# Editing an antibody against a Paenibacillus OmpR/PhoB-type domain

Target, an OmpR/PhoB-type domain-containing protein from Paenibacillus (possibly one domain of it): MNEHKIYLRENCFIDFKKSIFMKKDLPCALTQNEIRLLELLTANSGQIVTYTALLAIFYDEIESRNLHVHMSRLRKKIEEVPRKPINLLSVRGIGYILVVQDPEIQRCAK

Starting antibody Fv: VH: DVQLVESGGGLVQPGGSLRLSCTVSGISISNYYMTWVRQAPGKGLEYIGYISTGGSTNYADSVKGRFTISKDTSKNTVYLQMNSLRAEDTAVYYCARNLTQLSQLDLWGQGTLVTVSS VL: DIQMTQSPSTLSASVGDRVTITCQSSQNADDGLIVSWYQQKPGKAPKLLIYWDYILQSGVPSRFSGSGSGTEFTLTISSLQPDDFATYYCAGVRYGSPATFGQGTKLEIK

A model of the two together, with the target as the first chain:
Amino acid sequence: MNEHKIYLRENCFIDFKKSIFMKKDLPCALTQNEIRLLELLTANSGQIVTYTALLAIFYDEIESRNLHVHMSRLRKKIEEVPRKPINLLSVRGIGYILVVQDPEIQRCAK
Amino acid sequence: DVQLVESGGGLVQPGGSLRLSCTVSGISISNYYMTWVRQAPGKGLEYIGYISTGGSTNYADSVKGRFTISKDTSKNTVYLQMNSLRAEDTAVYYCARNLTQLSQLDLWGQGTLVTVSS
Amino acid sequence: DIQMTQSPSTLSASVGDRVTITCQSSQNADDGLIVSWYQQKPGKAPKLLIYWDYILQSGVPSRFSGSGSGTEFTLTISSLQPDDFATYYCAGVRYGSPATFGQGTKLEIK
């Protein structure tokens, strides 16, 4: 019930309670907008989230033309190599998808 | 401990019908796109189609109008209804889990053979 | 529909060789084409190696890599091992379209 952590890959997880991304043993603070993005993306993990859905989170806080800039900044925090992402992927013309660690792999690792 | 098991294959005459089942254990099919792929003997893989989490379907042109994918989430089972079967439909039929909408078919069953012959 | 043309049809190589298999697509990566790669051994179901052009599936050895741009996509095995004897398939997909497999490349180890 109280699990606030979502693993994107081994030893790399979002902690929604603390508003951090843990990259192995290195915490990286997440802004409120980054948390809102990740909440929507993780709630739809493995599914494409459209530009329209993402922009609805950012109504008064970012301009729509800047979505890709904010996604690029988020990649710098969560990806090993931001220019070659493996978790936060752009589906051209459609939206973004967040690929998280398969729950079956996490269950087996316990 | 996730398994996909296809069943319902066998011999059927041209023009006939057959329903394949893919029974899944260890995960809920309601959370994933589920896919059918076939392979004629000695030939390559051919995509058939998928059923989405919400029940929408999509099909390859070679089977559109003849094949229907459905699911019963209470039985955790995906179906492939094949009608108006032809000799070229002879193949091993696989079901697969699509882990993401990026065509990431990461779990496959072992397949069931369908032979269309008089 | 997408057409994926794979080459070569058969490839003979020795343990330790660098091997490259190519798929040509009727559609462009700039138009949203995404390519995955599968390995299949005789009598077995296919196994996913690479998805989204270059992302290595969990549990796949790092000697496998993928790349591509435009209409050309490649699978590379950096140092061929005996376990790599198999047939390899690319698959191309665009969102909203059926996926298409290439016709396969049989890799024979000398």

Binder residues are marked HC (heavy chain) or LC (light chain) and numbered sequentially along each chain. All structures and outcomes here are computed predictions, and none has been measured.

The site combines the target's strand residues Leu89, Ile94 and Ile97 with neighboring loops and helical Glu104. At the start, CDR-H3 lies against the target's Gly46 to Ile48, Ile97, Val99 and Asp102. CDR-L2 meets the target's Lys84 to Ile86 and Leu89, CDR-L1 its Arg92, and CDR-L3 its Ile48 and Ile94.

## Trial 1: HC Tyr33Phe and LC Tyr51Asn

Problem: How does HC Tyr33Phe with LC Tyr51Asn compare with the starting design in predicted affinity?

Solution: It falls far short and is dropped. HC Tyr33, in CDR-H1, grazes the target's Gln47, and framework LC Tyr51 grazes its Val99. Removing a hydroxyl from one and the ring from the other leaves no reliable pose. Such light contacts do not explain the loss.

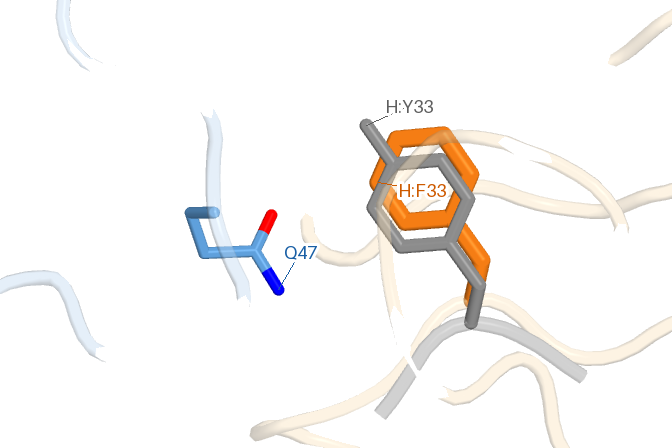
HC Tyr33Phe laid onto the earlier pose near target Gln47, with the old side chain gray, the new one orange and target residues blue. These views use one predicted model apiece and draw its polar contacts as dashes; the text counts only contacts that most of the models share.

## Trial 2: LC Gly32Asn

Problem: How does LC Gly32Asn change predicted affinity?

Solution: It probably raises it, and the edit is kept. In CDR-L1, glycine makes no lasting contact, whereas asparagine brushes the target's Arg92 and Ile94. LC Asp31 now rests against the target's Arg92, and LC Trp52 against its Ser90 and Val91. Replacing flexible glycine may steady the loop and seat these neighbors.

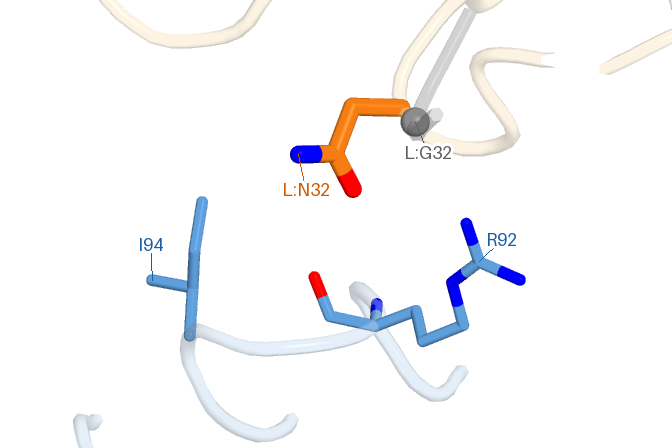
LC Gly32Asn with target Arg92 and Ile94.

## Trial 3: HC Gly26Leu, Tyr32Ile and Arg97Asn, with LC Tyr54Gly

Problem: Would these four edits be preferred over the best design so far?

Solution: No, predicted binding is far weaker, and they are dropped. Beforehand, HC Gly26 and HC Tyr32 in CDR-H1 skim the target's Asp102 to Glu104 stretch. HC Arg97 in CDR-H3 forms a salt bridge with target Asp102, while LC Tyr54 in CDR-L2 lies against target Lys84 and hydrogen-bonds to the target's Pro85 backbone. The variant has no dependable pose. Losing the charge and the LC tyrosine could each contribute.

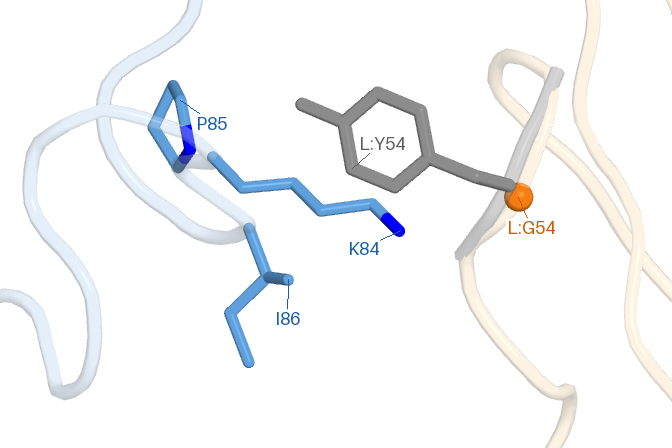
LC Tyr54Gly laid onto the earlier pose, with target Lys84, Pro85 and Ile86.

## Trial 4: LC Tyr54Leu and Tyr95Trp

Problem: How does LC Tyr54Leu with LC Tyr95Trp compare with the best design so far?

Solution: Its predicted affinity is much lower, so neither edit stays. Leucine's side chain cannot supply the hydrogen bond to target Pro85, and tryptophan may be too bulky where LC Tyr95, in CDR-L3, meets target Ile48 and Ile94. No convincing pose emerges, and the two effects cannot be separated.

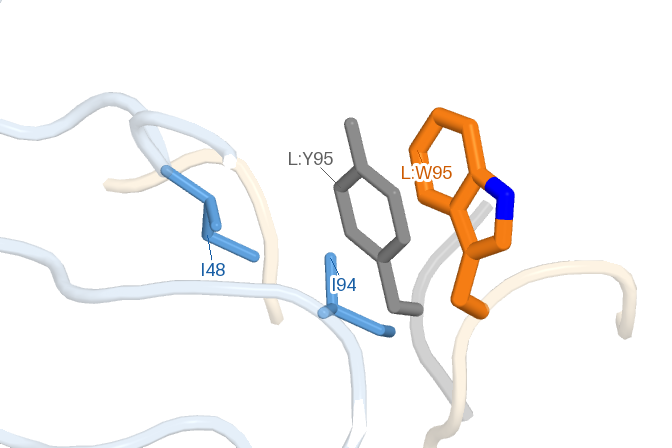
LC Tyr95Trp laid onto the earlier pose, with target Ile48 and Ile94.

## Trial 5: HC Gly26Arg and Thr100Val

Problem: What do HC Gly26Arg and Thr100Val do to predicted affinity?

Solution: They probably raise it, and both are kept. HC Arg26 only grazes target Glu104, as glycine did. In CDR-H3, HC Thr100 touches target Gly46, whereas valine sits against target Ile97 and Val99, a plausible match for a nonpolar side chain. HC Leu102 moves from target Ile97 to Ile48 and Val91, and LC Trp52 trades target Ser90 for Ile97. This trial alone cannot divide the credit.

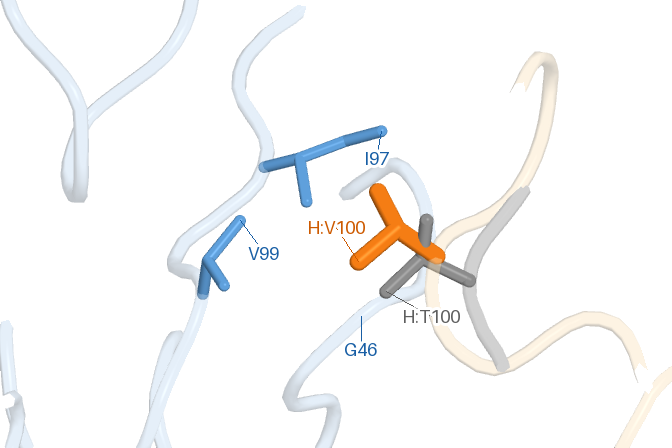
HC Thr100Val with target Gly46, Ile97 and Val99.

## Trial 6: HC Val100Thr and LC Asn32Gly

Problem: Would HC Val100Thr with LC Asn32Gly be preferred for engaging the target?

Solution: No, the best design so far is predicted to bind far better and stays. HC Thr100 keeps target Val99 but exchanges Ile97 for Gly46, and LC Gly32 loses the light touch on target Arg92. HC Leu99 leaves target Asp102, and HC Leu102 leaves target Val91. A salt bridge gained between LC Asp30 and target Arg92 evidently does not compensate.

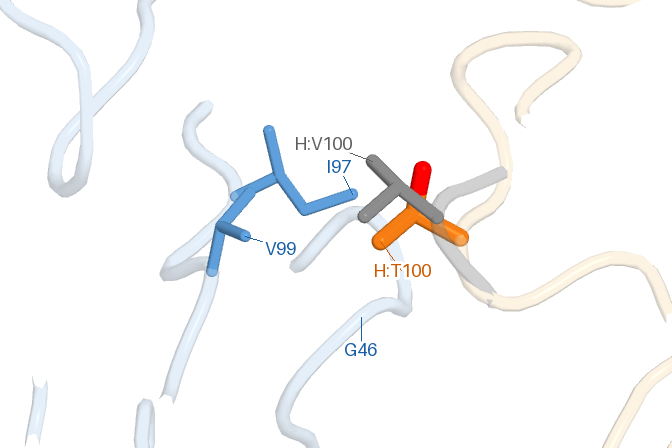
HC Val100Thr with target Gly46, Ile97 and Val99.

## Trial 7: LC Ile55Val

Problem: How does LC Ile55Val compare with the best design so far?

Solution: It falls far short in predicted affinity and is dropped. In CDR-L2, isoleucine spans the target's Ile86 and Leu89. Valine, one carbon smaller, reaches only Ile86, suggesting that this hydrophobic patch needs the extra length.

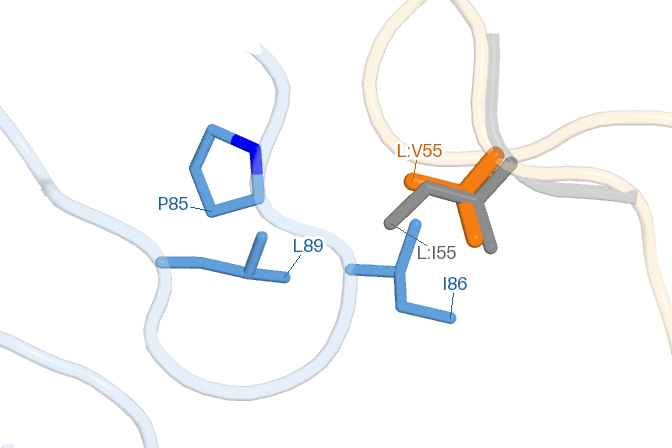
LC Ile55Val with target Pro85, Ile86 and Leu89.

## Trial 8: HC Val100Thr

Problem: How does HC Val100Thr alone change predicted affinity?

Solution: It probably lowers it, so valine stays. Threonine touches target Gly46 instead of Ile97 and Val99. HC Leu102 returns from target Ile48 and Val91 to Ile97, HC Leu99 loses target Asp102, and LC Trp52 regains target Ser90. Valine's nonpolar tip seems to fit better in this setting. The loss is smaller than in trial 6, which supports a contribution from LC Asn32.

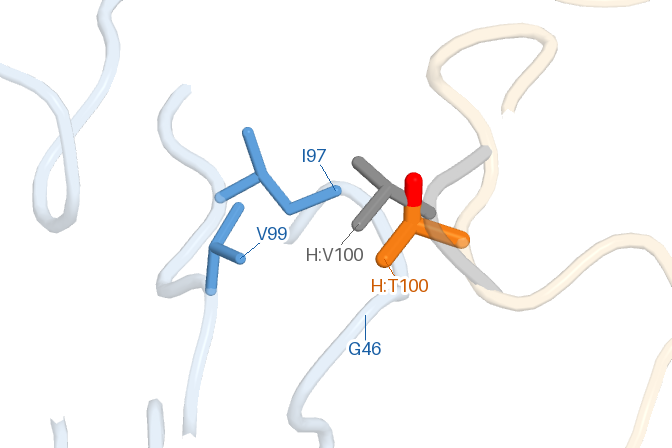
HC Val100Thr with target Gly46, Ile97 and Val99.

## Trial 9: LC Tyr95Ile

Problem: Would LC Tyr95Ile be preferred over the best design so far?

Solution: No, it is predicted to bind less well and is dropped. Isoleucine still meets target Ile48 and Ile94, but HC Leu99 loses target Asp102 and HC Leu102 loses target Ile48. The tyrosine ring may help support CDR-H3.

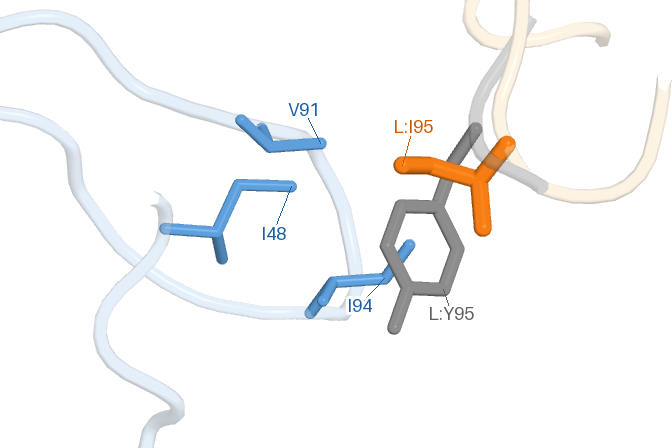
LC Tyr95Ile with target Ile48, Val91 and Ile94.

## Trial 10: HC Ile27Ser and Val100Asp

Problem: How does HC Ile27Ser with HC Val100Asp compare in predicted affinity?

Solution: It falls well below the best design so far and is discarded. Serine shortens the CDR-H1 side chain that rests on target Glu104. Aspartate brings a charge to where valine meets target Ile97 and Val99, and burying it is probably costly. With no reliable pose, either edit could be responsible.

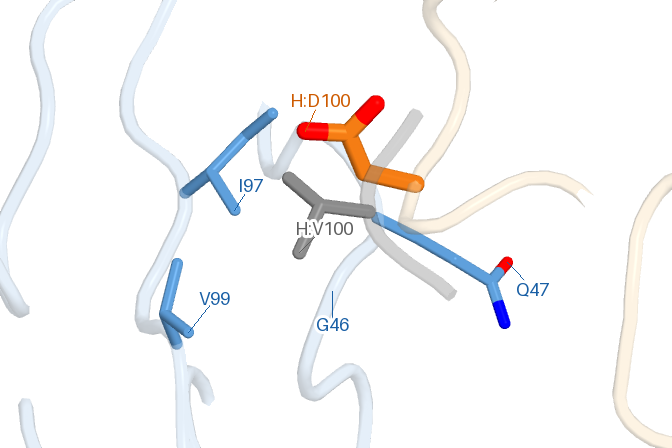
HC Val100Asp laid onto the earlier pose, with target Gly46, Gln47, Ile97 and Val99.

## Trial 11: HC Val100Thr and LC Trp52Tyr

Problem: How do HC Val100Thr and LC Trp52Tyr change predicted affinity?

Solution: They probably raise it, and both are carried forward. In CDR-L2, tryptophan covers target Leu89, Val91 and Ile97. Tyrosine keeps Leu89 and adds a hydrogen bond to the target's Ser90 backbone. HC Thr100 again turns to target Gly46, with the same heavy-chain rearrangement as in trial 8. Since threonine alone is unfavorable there, the gain points to LC Tyr52, plausibly through its hydrogen bond.

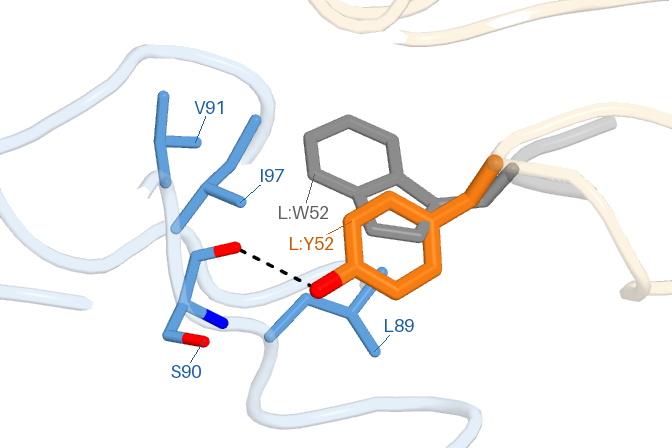
LC Trp52Tyr with target Leu89, Ser90, Val91 and Ile97.

## Trial 12: HC Leu99Phe, with LC Ala29Ser, Ser58His and Val93Phe

Problem: Would these four edits be preferred over the best design so far?

Solution: Yes, the variant is predicted to bind better, and all four stay. In CDR-H3, HC Leu99 only skims target Gly46, whereas phenylalanine lies against target Asp102. In CDR-L2, LC His58 reaches target Ile105, where serine has no stable contact. LC positions 29 (CDR-L1) and 93 (CDR-L3) make no lasting target contact before or after. The two contacting rings may explain the gain, but neither is tested alone.

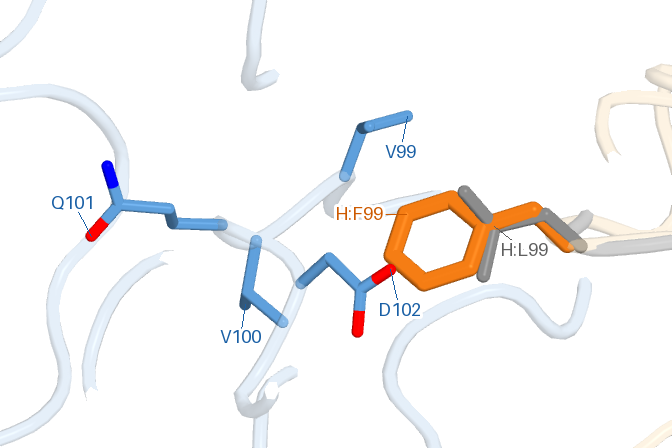
HC Leu99Phe with target Val99, Val100, Gln101 and Asp102.

## Trial 13: HC Leu102Gly and LC Tyr54Phe

Problem: How does HC Leu102Gly with LC Tyr54Phe compare with the best design so far?

Solution: It falls far short in predicted affinity and is dropped. Glycine gives up the CDR-H3 leucine's contact with target Ile97. Phenylalanine loses target Lys84 and, lacking a hydroxyl, merely brushes target Pro85 without the hydrogen bond. The pose shifts, and HC Gln101 loses target Gln47. Both edits plausibly remove an anchor.

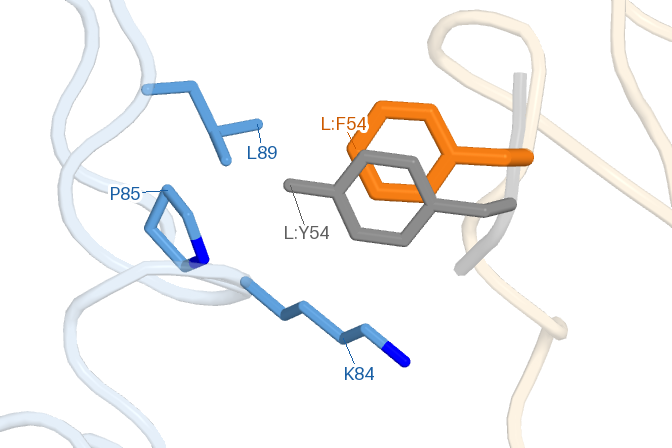
LC Tyr54Phe with target Lys84, Pro85 and Leu89.

## Trial 14: HC Arg97Tyr and LC Ile55Tyr

Problem: What do HC Arg97Tyr and LC Ile55Tyr do to predicted affinity?

Solution: They probably lower it sharply, and neither is kept. The first removes the charge that pairs with target Asp102. The second may crowd target Ile86 and Leu89, where isoleucine fits. The variant finds no trustworthy pose, so the cause is unresolved.

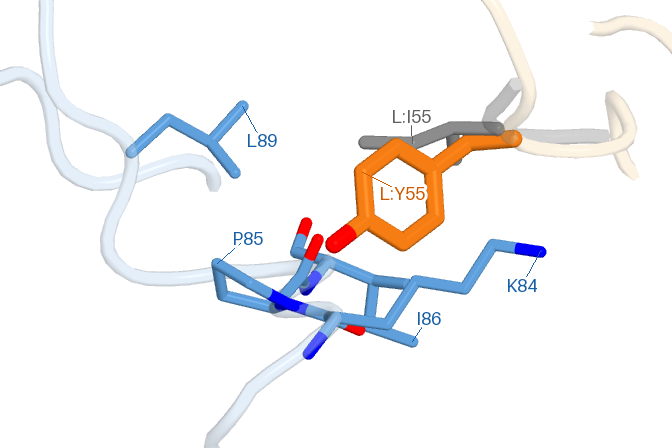
LC Ile55Tyr laid onto the earlier pose, with target Lys84, Pro85, Ile86 and Leu89.

## Trial 15: HC Phe99Leu and LC Tyr52Trp

Problem: Would HC Phe99Leu with LC Tyr52Trp be preferred for engaging the target?

Solution: No, the best design so far is predicted to bind much better and stays. Leucine loses the contact with target Asp102. Tryptophan touches target Leu89, Ser90 and Val91 but lacks the hydrogen bond to Ser90. This agrees with trial 11, although both reversions may contribute.

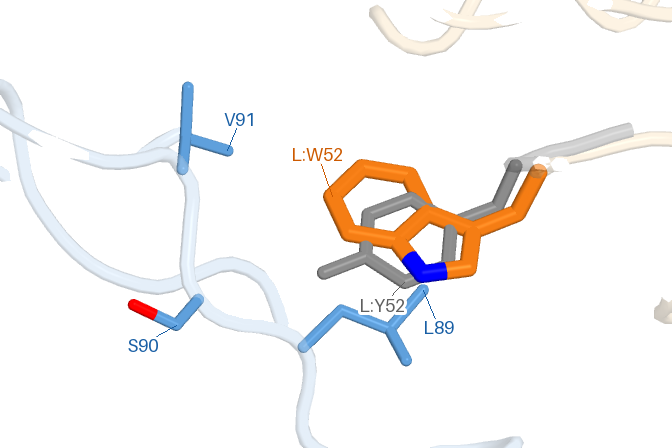
LC Tyr52Trp with target Leu89, Ser90 and Val91.

## The final design

The overall best comes from trial 12: VH: DVQLVESGGGLVQPGGSLRLSCTVSRISISNYYMTWVRQAPGKGLEYIGYISTGGSTNYADSVKGRFTISKDTSKNTVYLQMNSLRAEDTAVYYCARNFTQLSQLDLWGQGTLVTVSS VL: DIQMTQSPSTLSASVGDRVTITCQSSQNSDDNLIVSWYQQKPGKAPKLLIYYDYILQHGVPSRFSGSGSGTEFTLTISSLQPDDFATYYCAGFRYGSPATFGQGTKLEIK

It carries HC Gly26Arg and Leu99Phe, plus LC Ala29Ser, Gly32Asn, Trp52Tyr, Ser58His and Val93Phe. It is predicted to bind far better than the start, with a confidently modelled interface. Here HC Arg26 forms a salt bridge with target Glu104, though it also lies near the like-charged target Arg107, and LC Asp31 pairs with target Arg92.

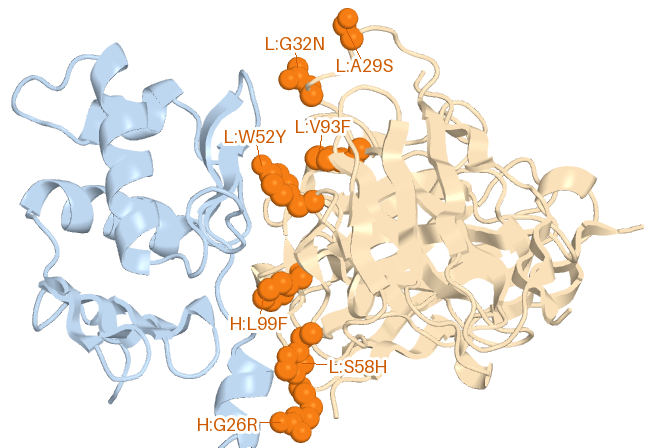
The final complex, with the target pale blue, the binder pale orange and side chains that differ from the start as orange spheres.

## What this target wants from a binder

The predictions most clearly favor LC Ile55 spanning target Ile86 and Leu89, LC Tyr52 bonding to the target's Ser90 backbone, LC Tyr95 over target Ile48 and Ile94, and asparagine rather than glycine at LC 32. At HC 100 they favor a small, uncharged side chain: valine beats threonine alongside LC Trp52, while threonine serves alongside LC Tyr52.

Evidence from combined edits also favors positive HC Arg97 at target Asp102, LC Tyr54 with its hydroxyl at target Pro85, hydrophobic HC Leu102 at target Ile97, and rings at HC 99 and LC 58. HC Gln101, never edited, hydrogen-bonds to the backbone of target Gly46 and Ile48 in both the starting and final models.

The predictions argue against shortening LC Ile55 or swapping the LC Tyr95 ring for isoleucine. Less certainly, they discourage a charge at HC 100, a bulky ring at LC 55, and any loss of HC Arg97 or LC Tyr54.